Near the middle of this site, on a target helix, sat a phenylalanine whose ring was touched by four separate side chains of the starting binder. Around it lay a mostly greasy surface of leucine, isoleucine and valine, bordered by a loop unusually rich in proline and by scattered charges, both acidic and basic. The target was a CBS domain-containing protein from an unclassified member of the Planctomycetaceae, and the stretch modelled may be only one domain of it. The binder was a small helical protein of 83 residues. Everything told here, structures and outcomes alike, was computed; no binding was measured.

Target sequence: MTIEINLQSDKVENALADNAVVGIPSATLKEVLSLMKDQAVGSVLICLDRKLVGIFTERDALKAMVENVDLAVPISDLMTTDVLTITEGAPLANAIRLMTKGKCRRLPIVNTEGLLVGIVKVSGIIDYFIEHFPEKVFNLPPQPNVVMPEREGA
Starting binder sequence: DKDEEESEEEIEKLIEAIKEAKKQPKKIAARIKAQMKKYAKNSEQYILYLELMKLIRRYFVDKIKKIRDQLDRIRKKKEEEDQ

A model of the two together, with the target as the first chain:
């Protein structure tokens, strides 16, 4: 029995990334850059009391370095606060539309209270699609362990 | 001598990764097109599959660019060491 994909009824949780990397608004630029390096991620979600309040990306990091920003400034001064999100339980179709229009490769998933519950990524949608169209999906070669992570650049 | 062998091995891994990244969008697109046949061309589902193919295409173009940039950096470093 083959599970049929329906982009209108399948939920964003079906393409959920395992872990979002989270920082707090009072964390310094130095701390957030170290967190990005240590966790090998291209972005850090910024939360206050579990509520999503911003995002800090590799593009934000590059801008800060070019402008020679003091490493001690709080990330709340540097982060993007108008974060494009998607609601828990939303259809995958909505994530696809938002990612296409917003030109983004990841969307934080929030509940109705604005609490962060996860992140959906384009790579996760692709993996979900591959796994649920089993016509020779298991014959695809494994992705190599190349130093090129699937993280988005700035 | 060992550094050269490791560098050449890394270059080959990156070249293979580019080859795989070029093949994957074709395979995925074929599966999406098969699903699209179930829907009328102006239906919401058909349009969503068109949007999905656009996202997938962009994802692999960006992935190839990142790998190519890494390959170029390794080749430039090796060229500078040889000079």

The phenylalanine was the target's Phe129. In the starting design it was met by Ile32 and Gln35's neighbourhood on the binder's second helix, and by Tyr49 and Leu52 on its third. Further along the third helix, Leu55, Ile56 and Tyr59 covered the target's Ile96, Met99, Val122 and Ile126. Charged pairs lay around this core: binder Lys38 with target Glu4, binder Glu44 with target Arg97, and binder Asp62 with target Arg105. On the second helix, Leu14 and Glu20 touched Val146 and Pro141 of the proline-rich loop. This design was the first current lead.

The first variant carried p.Glu20Met and p.Tyr49Val, and it was expected to be a weaker binder than the current lead, which stayed in place. Glu20, on the second helix, had rested against the target's Pro141, while Tyr49, on the third, had touched Leu7 and Phe129. The model could not place the variant reliably, so its new contacts are unknown. Valine is much smaller than tyrosine and has no ring, which may have left Phe129 less well covered, but the two swaps were not separated.

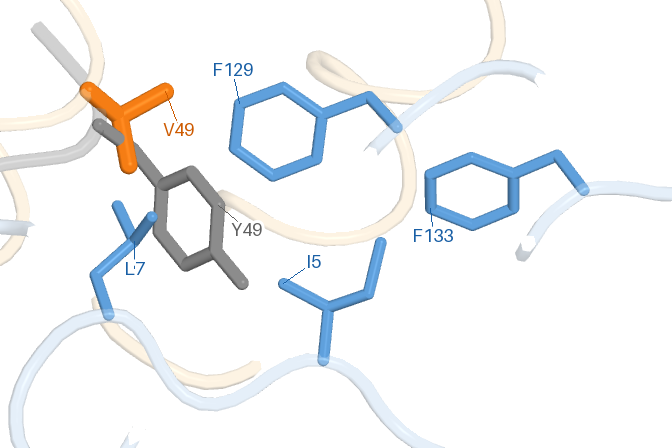
The binder's p.Tyr49Val swap near target residues Ile5, Leu7, Phe129 and Phe133, with the old side chain in gray, the new one in orange and the target's residues in blue. Throughout, dashed lines are the polar contacts of just the one model drawn; the text goes by what most predictions agree on, which may be fewer bonds.

Next came p.Gln35Ile together with p.Tyr49Phe, and predicted affinity fell sharply, so the lead was kept. Gln35, on the second helix, had lain against the target's Phe133; Tyr49 had the same contacts as before. Again there was no trustworthy placement to compare. Phenylalanine keeps tyrosine's ring and loses only its hydroxyl, and isoleucine replaces a polar side chain with a greasy one. Both swaps therefore removed polarity, which may have mattered, though neither can be blamed alone.

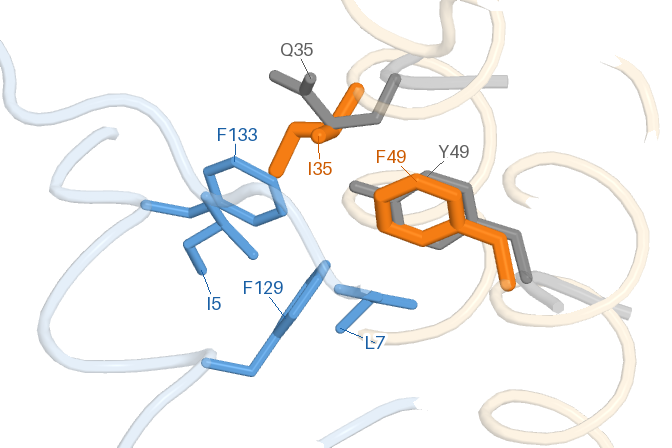
The binder's p.Tyr49Phe and p.Gln35Ile swaps, laid onto the earlier design's pose, near target residues Ile5, Leu7, Phe129 and Phe133.

The variant with p.Gln45Tyr and p.Ile67Val scored below the current lead in the prediction and was set aside. Both positions lie on the third helix. Gln45 had only grazed the target's Gln8, whereas Ile67 had made a real contact with Met148 in the far loop. The modelled pose was too uncertain to show what the new tyrosine or valine did. Valine is slightly smaller than isoleucine and may have covered Met148 less fully, but the contacts do not settle the matter.

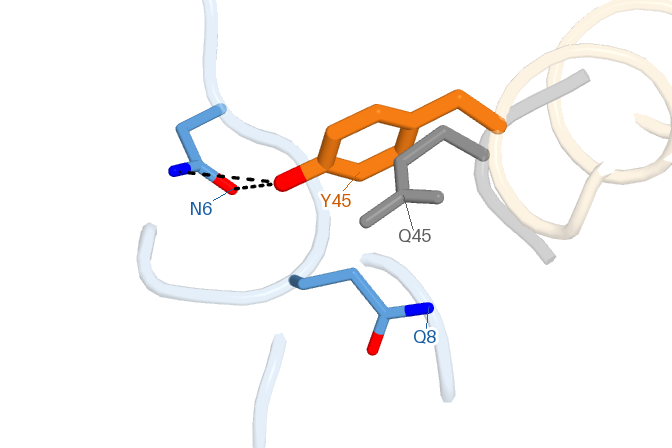
The binder's p.Gln45Tyr swap near target residues Asn6 and Gln8.

In another variant, p.Lys38Met was paired with p.Ile56Glu. It was predicted to destabilize the complex, and the starting design remained the lead. Lys38, on the second helix, had formed a salt bridge with the target's Glu4, and methionine has no charge with which to keep it. Ile56, on the third helix, had touched the target's Ile126, a greasy partner poorly suited to a glutamate. Either loss could account for the result, and with no dependable pose the two cannot be weighed against each other.

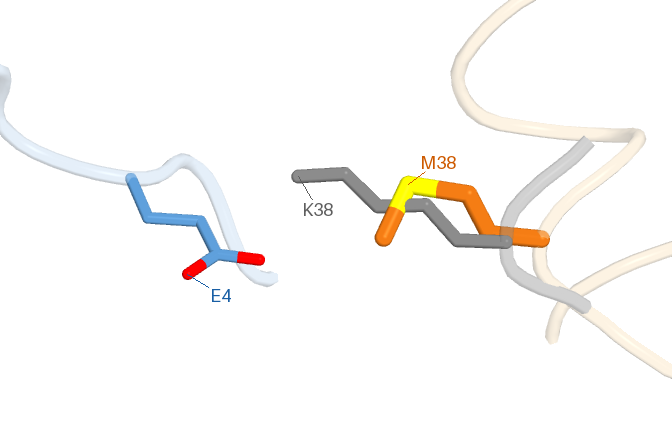
The binder's p.Lys38Met swap, laid onto the earlier design's pose, near target residue Glu4.

Then p.Lys27Tyr and p.Phe60Tyr were made together, and this variant came out ahead in the prediction, becoming the current lead. Lys27, on the second helix, had held no steady contact with the target. Tyr27 lay along the proline-rich loop, touching Pro141, Pro142, Gln143 and Pro144. Aromatic side chains generally suit proline, which probably helped here. Position 60, on the third helix, only grazed the target's Ile126 before and after. The binder also shifted its pose, bringing Glu20 against Val146, Lys23 against Pro144 and Ala30 against Pro141, so the gain cannot be pinned on Tyr27 alone.

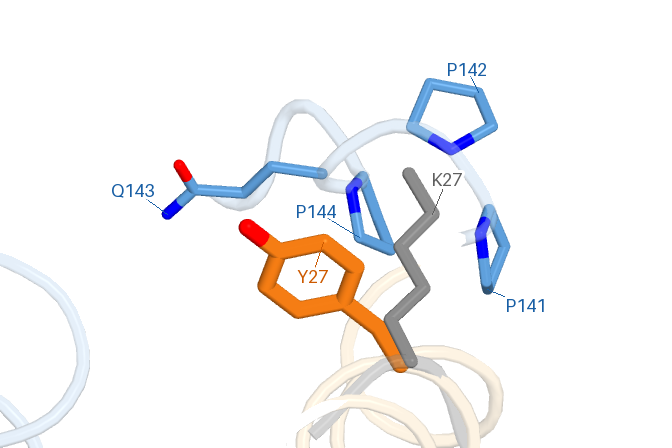
The binder's p.Lys27Tyr swap near target residues Pro141, Pro142, Gln143 and Pro144, with the old binder laid onto the new pose.

Against that new lead, the variant with p.Lys23Ala and p.Leu55Asp was expected to be a much weaker binder, and it was not carried forward. Lys23, on the second helix, had touched the target's Pro144. Leu55, on the third, had been buried more deeply, against Ile96, Met99, Thr100 and Val122. An aspartate puts a negative charge among mostly greasy neighbours, a likely source of trouble. The model gave no reliable pose, however, and the alanine swap came along with it.

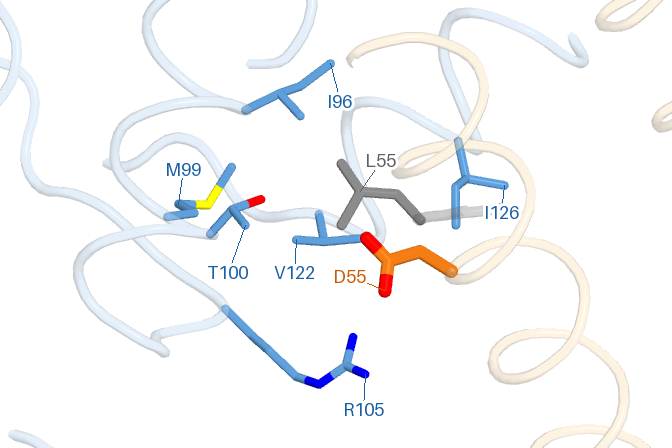
The binder's p.Leu55Asp swap near target residues Ile96, Met99, Thr100, Arg105, Val122 and Ile126.

With p.Tyr27Ile and p.Gln35Met, predicted affinity dropped by a large margin, and the lead stood. Tyr27 had covered Pro141, Pro142, Gln143 and Pro144 on the target; Ile27 kept no steady contact with any of them. The pose moved, and the contacts of Glu20 with Val146, Lys23 with Pro144 and Ala30 with Pro141 went too. Met35, by contrast, touched more than Gln35 had, adding Ile5 and Phe133 to Phe129. Losing the aromatic ring from the proline loop is the plainer suspect, although the methionine's part remains open.

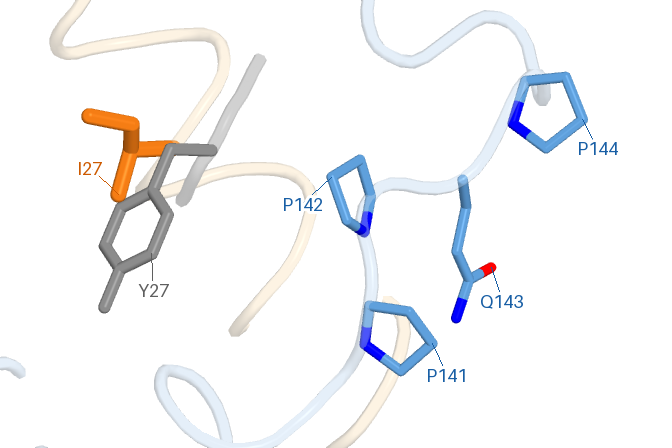
The binder's p.Tyr27Ile swap near target residues Pro141, Pro142, Gln143 and Pro144.

A variant bearing p.Glu20Arg and p.Tyr49Arg scored level with the current lead, so nothing was carried forward. Glu20 had been resting on the target's Asn145 and Val146, and Arg20 held no steady contact. Tyr49 had touched Leu7 and Phe129; Arg49 instead hydrogen-bonded to the backbone of Ile5. After a shift in pose, binder Gln45 gained hydrogen bonds to Asn6 and to the backbone of Leu7, while Lys23 lost Pro144 and Tyr27 lost Pro142 and Gln143. The new polar contacts may have offset the greasy ones given up.

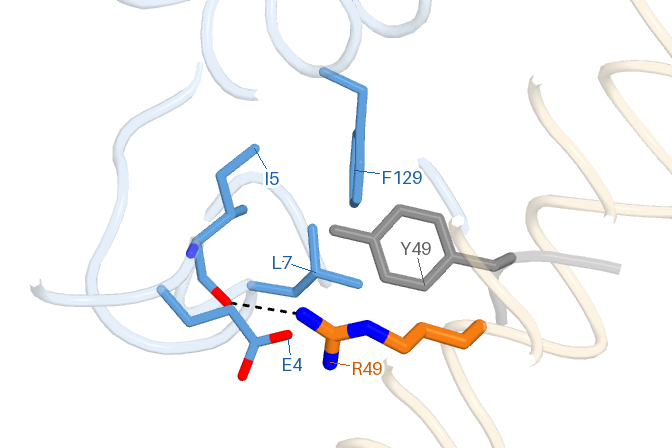
The binder's p.Tyr49Arg swap near target residues Glu4, Ile5, Leu7 and Phe129.

The next pair, p.Ile28Val and p.Gln35Met, fell far below the lead in the prediction and was dropped. Both positions sit on the second helix. Ile28 had touched the target's Ile130, and Gln35 had touched Phe129. Valine should still suit a greasy partner, if with a little less bulk, so its chemistry offers no obvious reason for so large a fall. Since the variant had no confident placement, the contacts leave the result unexplained.

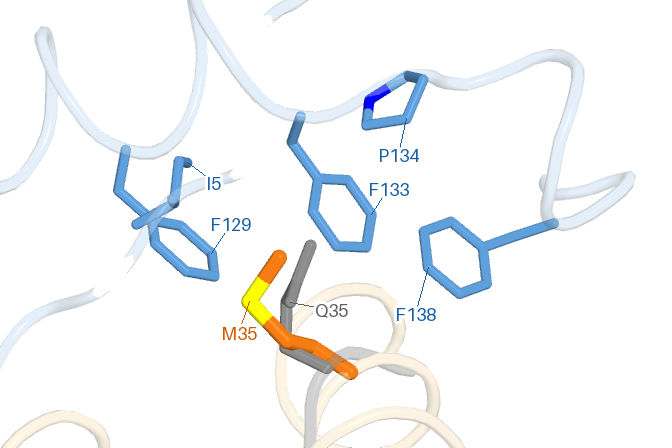
The binder's p.Gln35Met swap near target residues Ile5, Phe129, Phe133, Pro134 and Phe138.

When p.Gln24Arg and p.Arg31Met were introduced together, the variant was predicted to stabilize the complex, and it took over as the current lead. Arg31, on the second helix, had touched Phe133 and Leu140 and hydrogen-bonded to the backbone of Pro134. Met31 gave up that bond and lay against Phe129, Ile130, Phe133 and Val137, a greasy patch that an uncharged, flexible side chain should suit. Gln24 had hydrogen-bonded to the backbone of Pro144 and touched Pro144 and Val146. Arg24 hydrogen-bonded to Gln143 and to the backbone of Pro141, and touched Leu140, Pro142 and Gln143. The pose shifted as well: Gln35 gained Pro134, while Glu20, Lys23 and Tyr27 each lost a loop contact. The credit belongs to the pair.

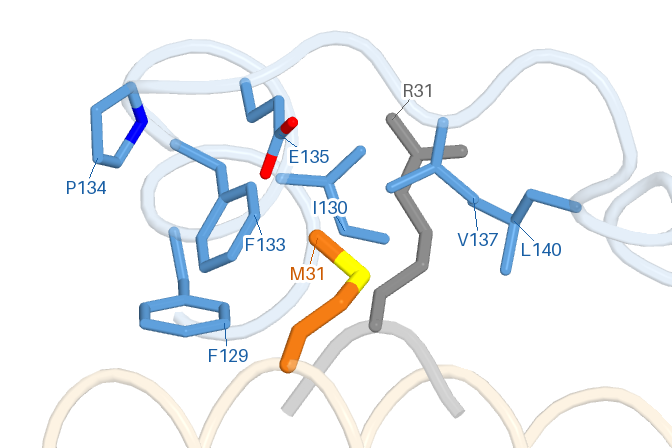
The binder's p.Arg31Met swap near target residues Phe129, Ile130, Phe133, Pro134, Glu135, Val137 and Leu140.

Position 49 was altered again in a variant with p.Tyr49Val and p.Arg73Lys, which was predicted to bind far more weakly than the lead and was discarded. This time the pose could be read. Tyr49 had touched Leu7, and Val49 touched nothing steadily. Met31 and Gln35 also lost their contacts with Phe129, though Leu48 gained Arg97 and Ile67 gained Met148. Residue 73, near the end of the third helix, had no steady contact as arginine or as lysine. Suspicion therefore falls on the valine, probably too short to replace tyrosine, but the pair was never split.

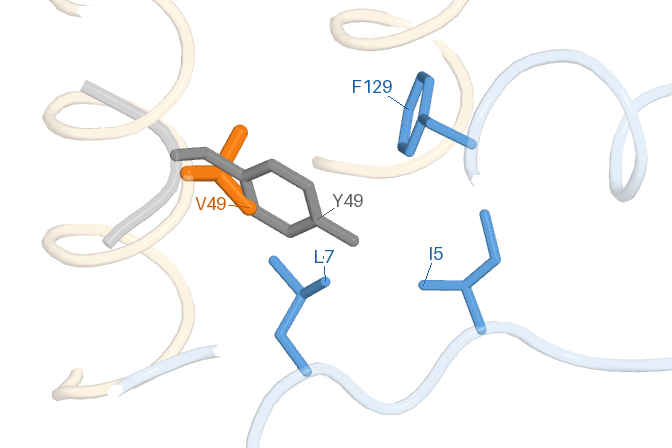
The binder's p.Tyr49Val swap near target residues Ile5, Leu7 and Phe129.

The variant with p.Ala21Tyr and p.Ile28Leu came out behind the current lead, which was retained. On paper its contacts looked fuller. Tyr21 touched the target's Pro144, as Ala21 had, and Leu28 added Ile126 and Leu140 to the Ile130 contact made by isoleucine. Ala17 and Glu20 also reached Pro144, and Leu48 reached Arg97. None of this explains the lower predicted affinity. It shows that a longer list of contacts does not guarantee a better prediction.

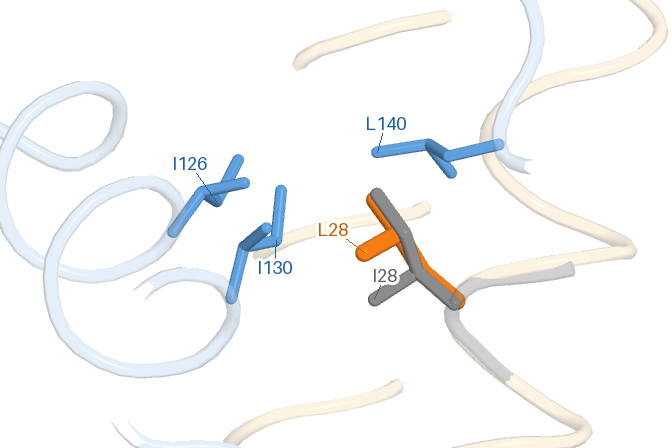
The binder's p.Ile28Leu swap near target residues Ile126, Ile130 and Leu140.

Next, p.Glu10Tyr was joined with p.Leu52Phe, and predicted affinity rose, making this variant the current lead. Leu52, on the third helix, had touched only Ile96 in the preceding lead. Phe52 spread over Leu7, Ile96, Ile125, Ile126 and Phe129, where a large aromatic side chain fits the greasy surroundings. Glu10, at the start of the second helix, had made no steady contact; Tyr10 touched Val147 and hydrogen-bonded to its backbone. Ala17 gained Val146, Glu20 and Arg24 gained Pro141, and Gln35 lost Pro134. Phe52 made the broader new contact, but this variant alone cannot apportion the gain.

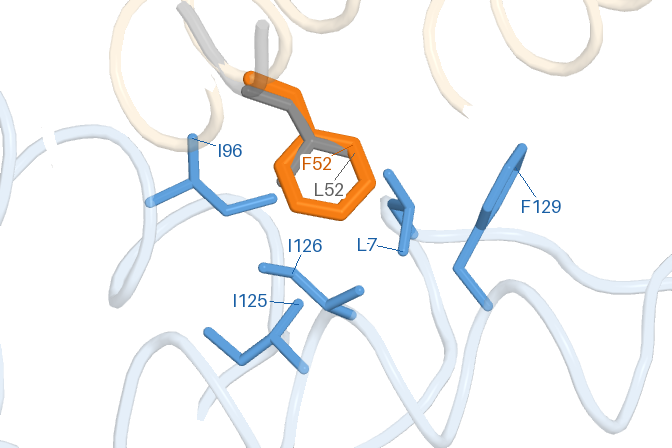
The binder's p.Leu52Phe swap near target residues Leu7, Ile96, Ile125, Ile126 and Phe129.

Combining p.Ala34Thr with p.Ile67Tyr left predicted affinity about where it was, and the lead did not change. Ala34, on the second helix, had grazed Phe133, and Thr34 touched it more firmly. Ile67 had lain against Met148; Tyr67 left it for Pro144 and Val146, touching both and hydrogen-bonding to their backbones. Meanwhile Tyr10 lost Val147 and Ala17 lost Val146. The new contacts may simply have paid for the lost ones.

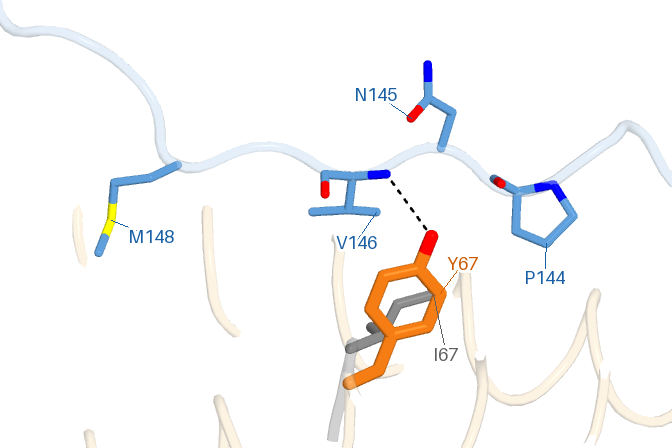
The binder's p.Ile67Tyr swap near target residues Pro144, Asn145, Val146 and Met148.

The same threonine returned in a variant with p.Ala34Thr and p.Tyr59His, which was also predicted to be roughly equal to the lead and was not adopted. Thr34 again touched Phe133. Tyr59, on the third helix, had touched Val122, Ser123 and Ile126 and hydrogen-bonded to Gln143. His59 kept Val122 and Ile126 but lost the rest, while Arg24 gained Leu140. Histidine is still a flat ring, which may be why the greasy part of the contact survived.

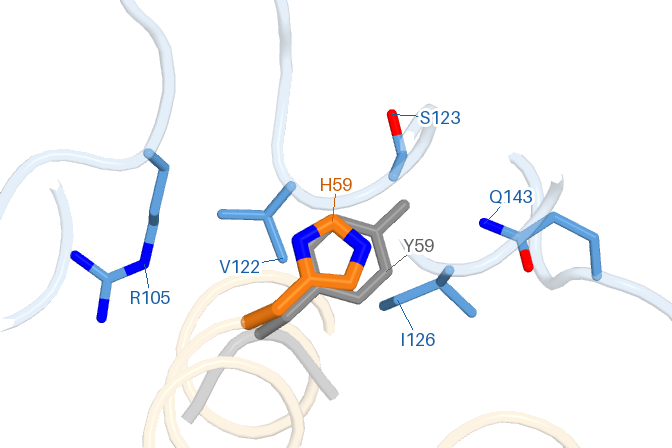
The binder's p.Tyr59His swap near target residues Arg105, Val122, Ser123, Ile126 and Gln143.

On the third helix, p.Glu51Phe and p.Asp62Arg together brought no clear change in the prediction, and the lead was kept. Asp62 had formed a salt bridge with the target's Arg105; Arg62 set like charges close together, though it still touched that residue. Glu51 had grazed Ile96, Arg97 and Thr100, whereas Phe51 lay against Arg97 and Lys101. Arg58 gained a hydrogen bond to the backbone of Thr100, Arg24 gained Leu140, and Glu20 lost Pro141. The gains elsewhere may have hidden the cost of the lost salt bridge.

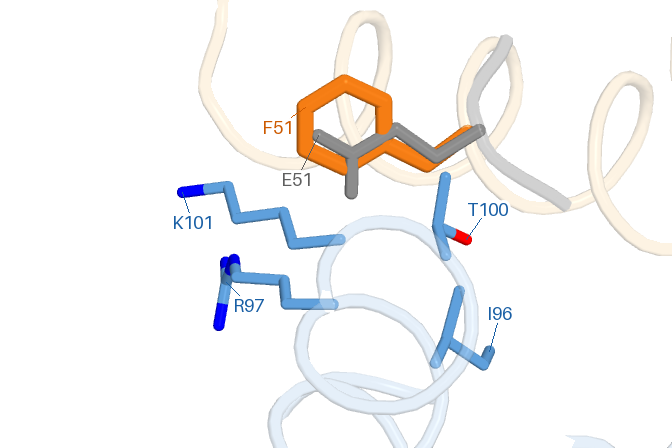
The binder's p.Glu51Phe swap near target residues Ile96, Arg97, Thr100 and Lys101.

Two quieter swaps, p.Lys13Arg and p.Gln70Met, gave a variant expected to bind about as well as the lead, which again stood. Lys13, on the second helix, had grazed Val146, and Arg13 grazed Asn145 instead, its charge unchanged. On the third helix, Gln70 had touched Met148; Met70 kept that contact and added Val146. Ala17 lost its own contact with Val146, so the greasy contact was largely handed from one residue to another.

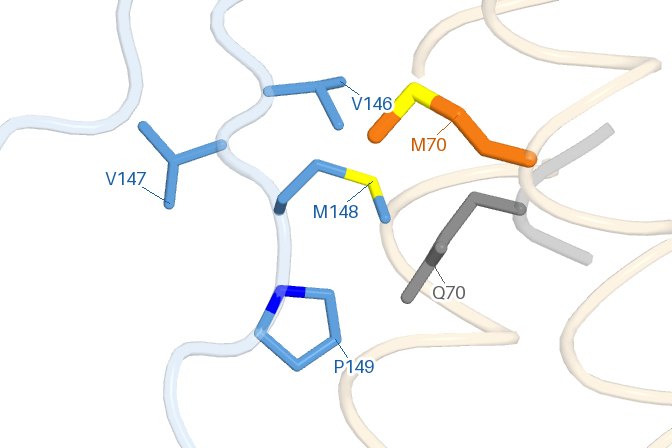
The binder's p.Gln70Met swap near target residues Val146, Val147, Met148 and Pro149.

With p.Tyr10Asp and p.Lys23Arg, the predicted strength of binding hardly moved, and the lead was left alone. Tyr10 had touched Val147 and hydrogen-bonded to its backbone, and Asp10 made no steady contact. Arg23 likewise lost the touch on Pro141 that Lys23 had made. Ala17, Glu20 and Gln70 gave up contacts with Val146, Pro141 and Met148. That so much could go at so little predicted cost suggests this edge of the interface contributed modestly.

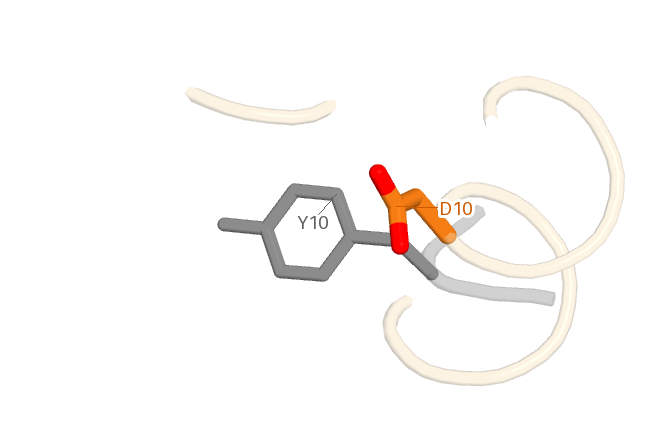
The binder's p.Tyr10Asp swap, with the old binder laid onto the new pose and no target residue close enough to be drawn.

A variant with p.Leu14Phe and p.Tyr60Gln was predicted to be much weaker than the current lead, and it was rejected. Leu14, on the second helix, had touched Val146, and Tyr60, on the third, had hydrogen-bonded to Gln143. Phenylalanine is bulkier than leucine and may not have fitted, while glutamine lacks tyrosine's ring. No confident pose emerged to show which swap did the harm.

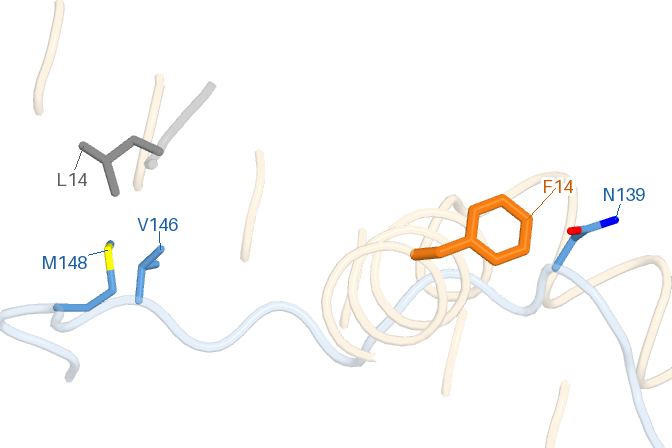
The binder's p.Leu14Phe swap, laid onto the earlier design's pose, near target residues Asn139, Val146 and Met148.

The overall best was therefore the lead established by p.Glu10Tyr and p.Leu52Phe, which also carried p.Lys27Tyr, p.Phe60Tyr, p.Gln24Arg and p.Arg31Met. It was predicted to bind far more strongly than the starting design, and its modelled interface was confident.

Best binder sequence: DKDEEESEEYIEKLIEAIKEAKKRPKYIAAMIKAQMKKYAKNSEQYILYLEFMKLIRRYYVDKIKKIRDQLDRIRKKKEEEDQ

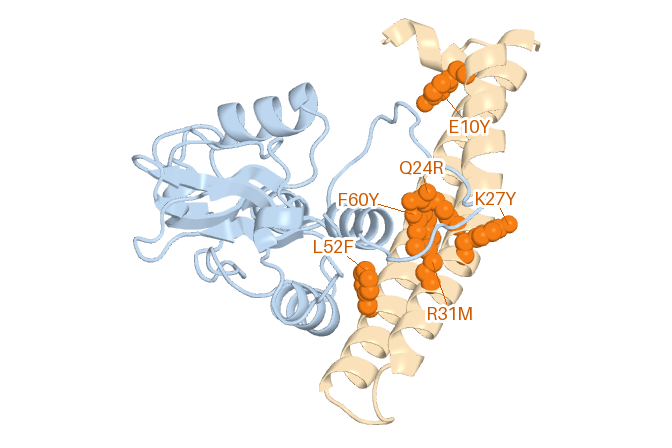
The whole final complex, with the target in pale blue, the binder in pale orange and the side chains that differ from the start shown as orange spheres.

What this target wanted from a binder, as far as the predictions go, was a greasy core with aromatic and polar contacts around it. On the third helix, the predictions favored phenylalanine at 52, facing Leu7, Ile96, Ile125, Ile126 and Phe129, and a greasy side chain at 55 and 56. The variants that put an acid at either of those two positions fared worse, though always with a second swap. On the second helix, methionine at 31 suited the patch around Phe129, Ile130, Phe133 and Val137.

The proline-rich loop favored tyrosine at 27, and isoleucine there lost the loop entirely. Arginine at 24 complemented it, with hydrogen bonds to Gln143 and the backbone of Pro141, and in the final model a salt bridge with Asp127. Both came in winning pairs, so their separate shares are unknown.

Position 49 called for reach and some polarity: tyrosine served well, arginine was tolerated in its pair, and valine and phenylalanine appeared only in weaker variants. Glutamine at 35 was best left alone, since isoleucine once and methionine twice accompanied large predicted losses. Lys38, opposite Glu4, was also worth keeping, with less certainty.

Other positions looked more forgiving. Threonine at 34, histidine at 59, methionine at 70 and even arginine at 62 changed little in their pairs, and the contact of Tyr10 seemed dispensable. The predictions advised against burying charge in the greasy core, shortening the side chain at 49 or stripping the ring from 27, and against judging a swap by its number of contacts alone.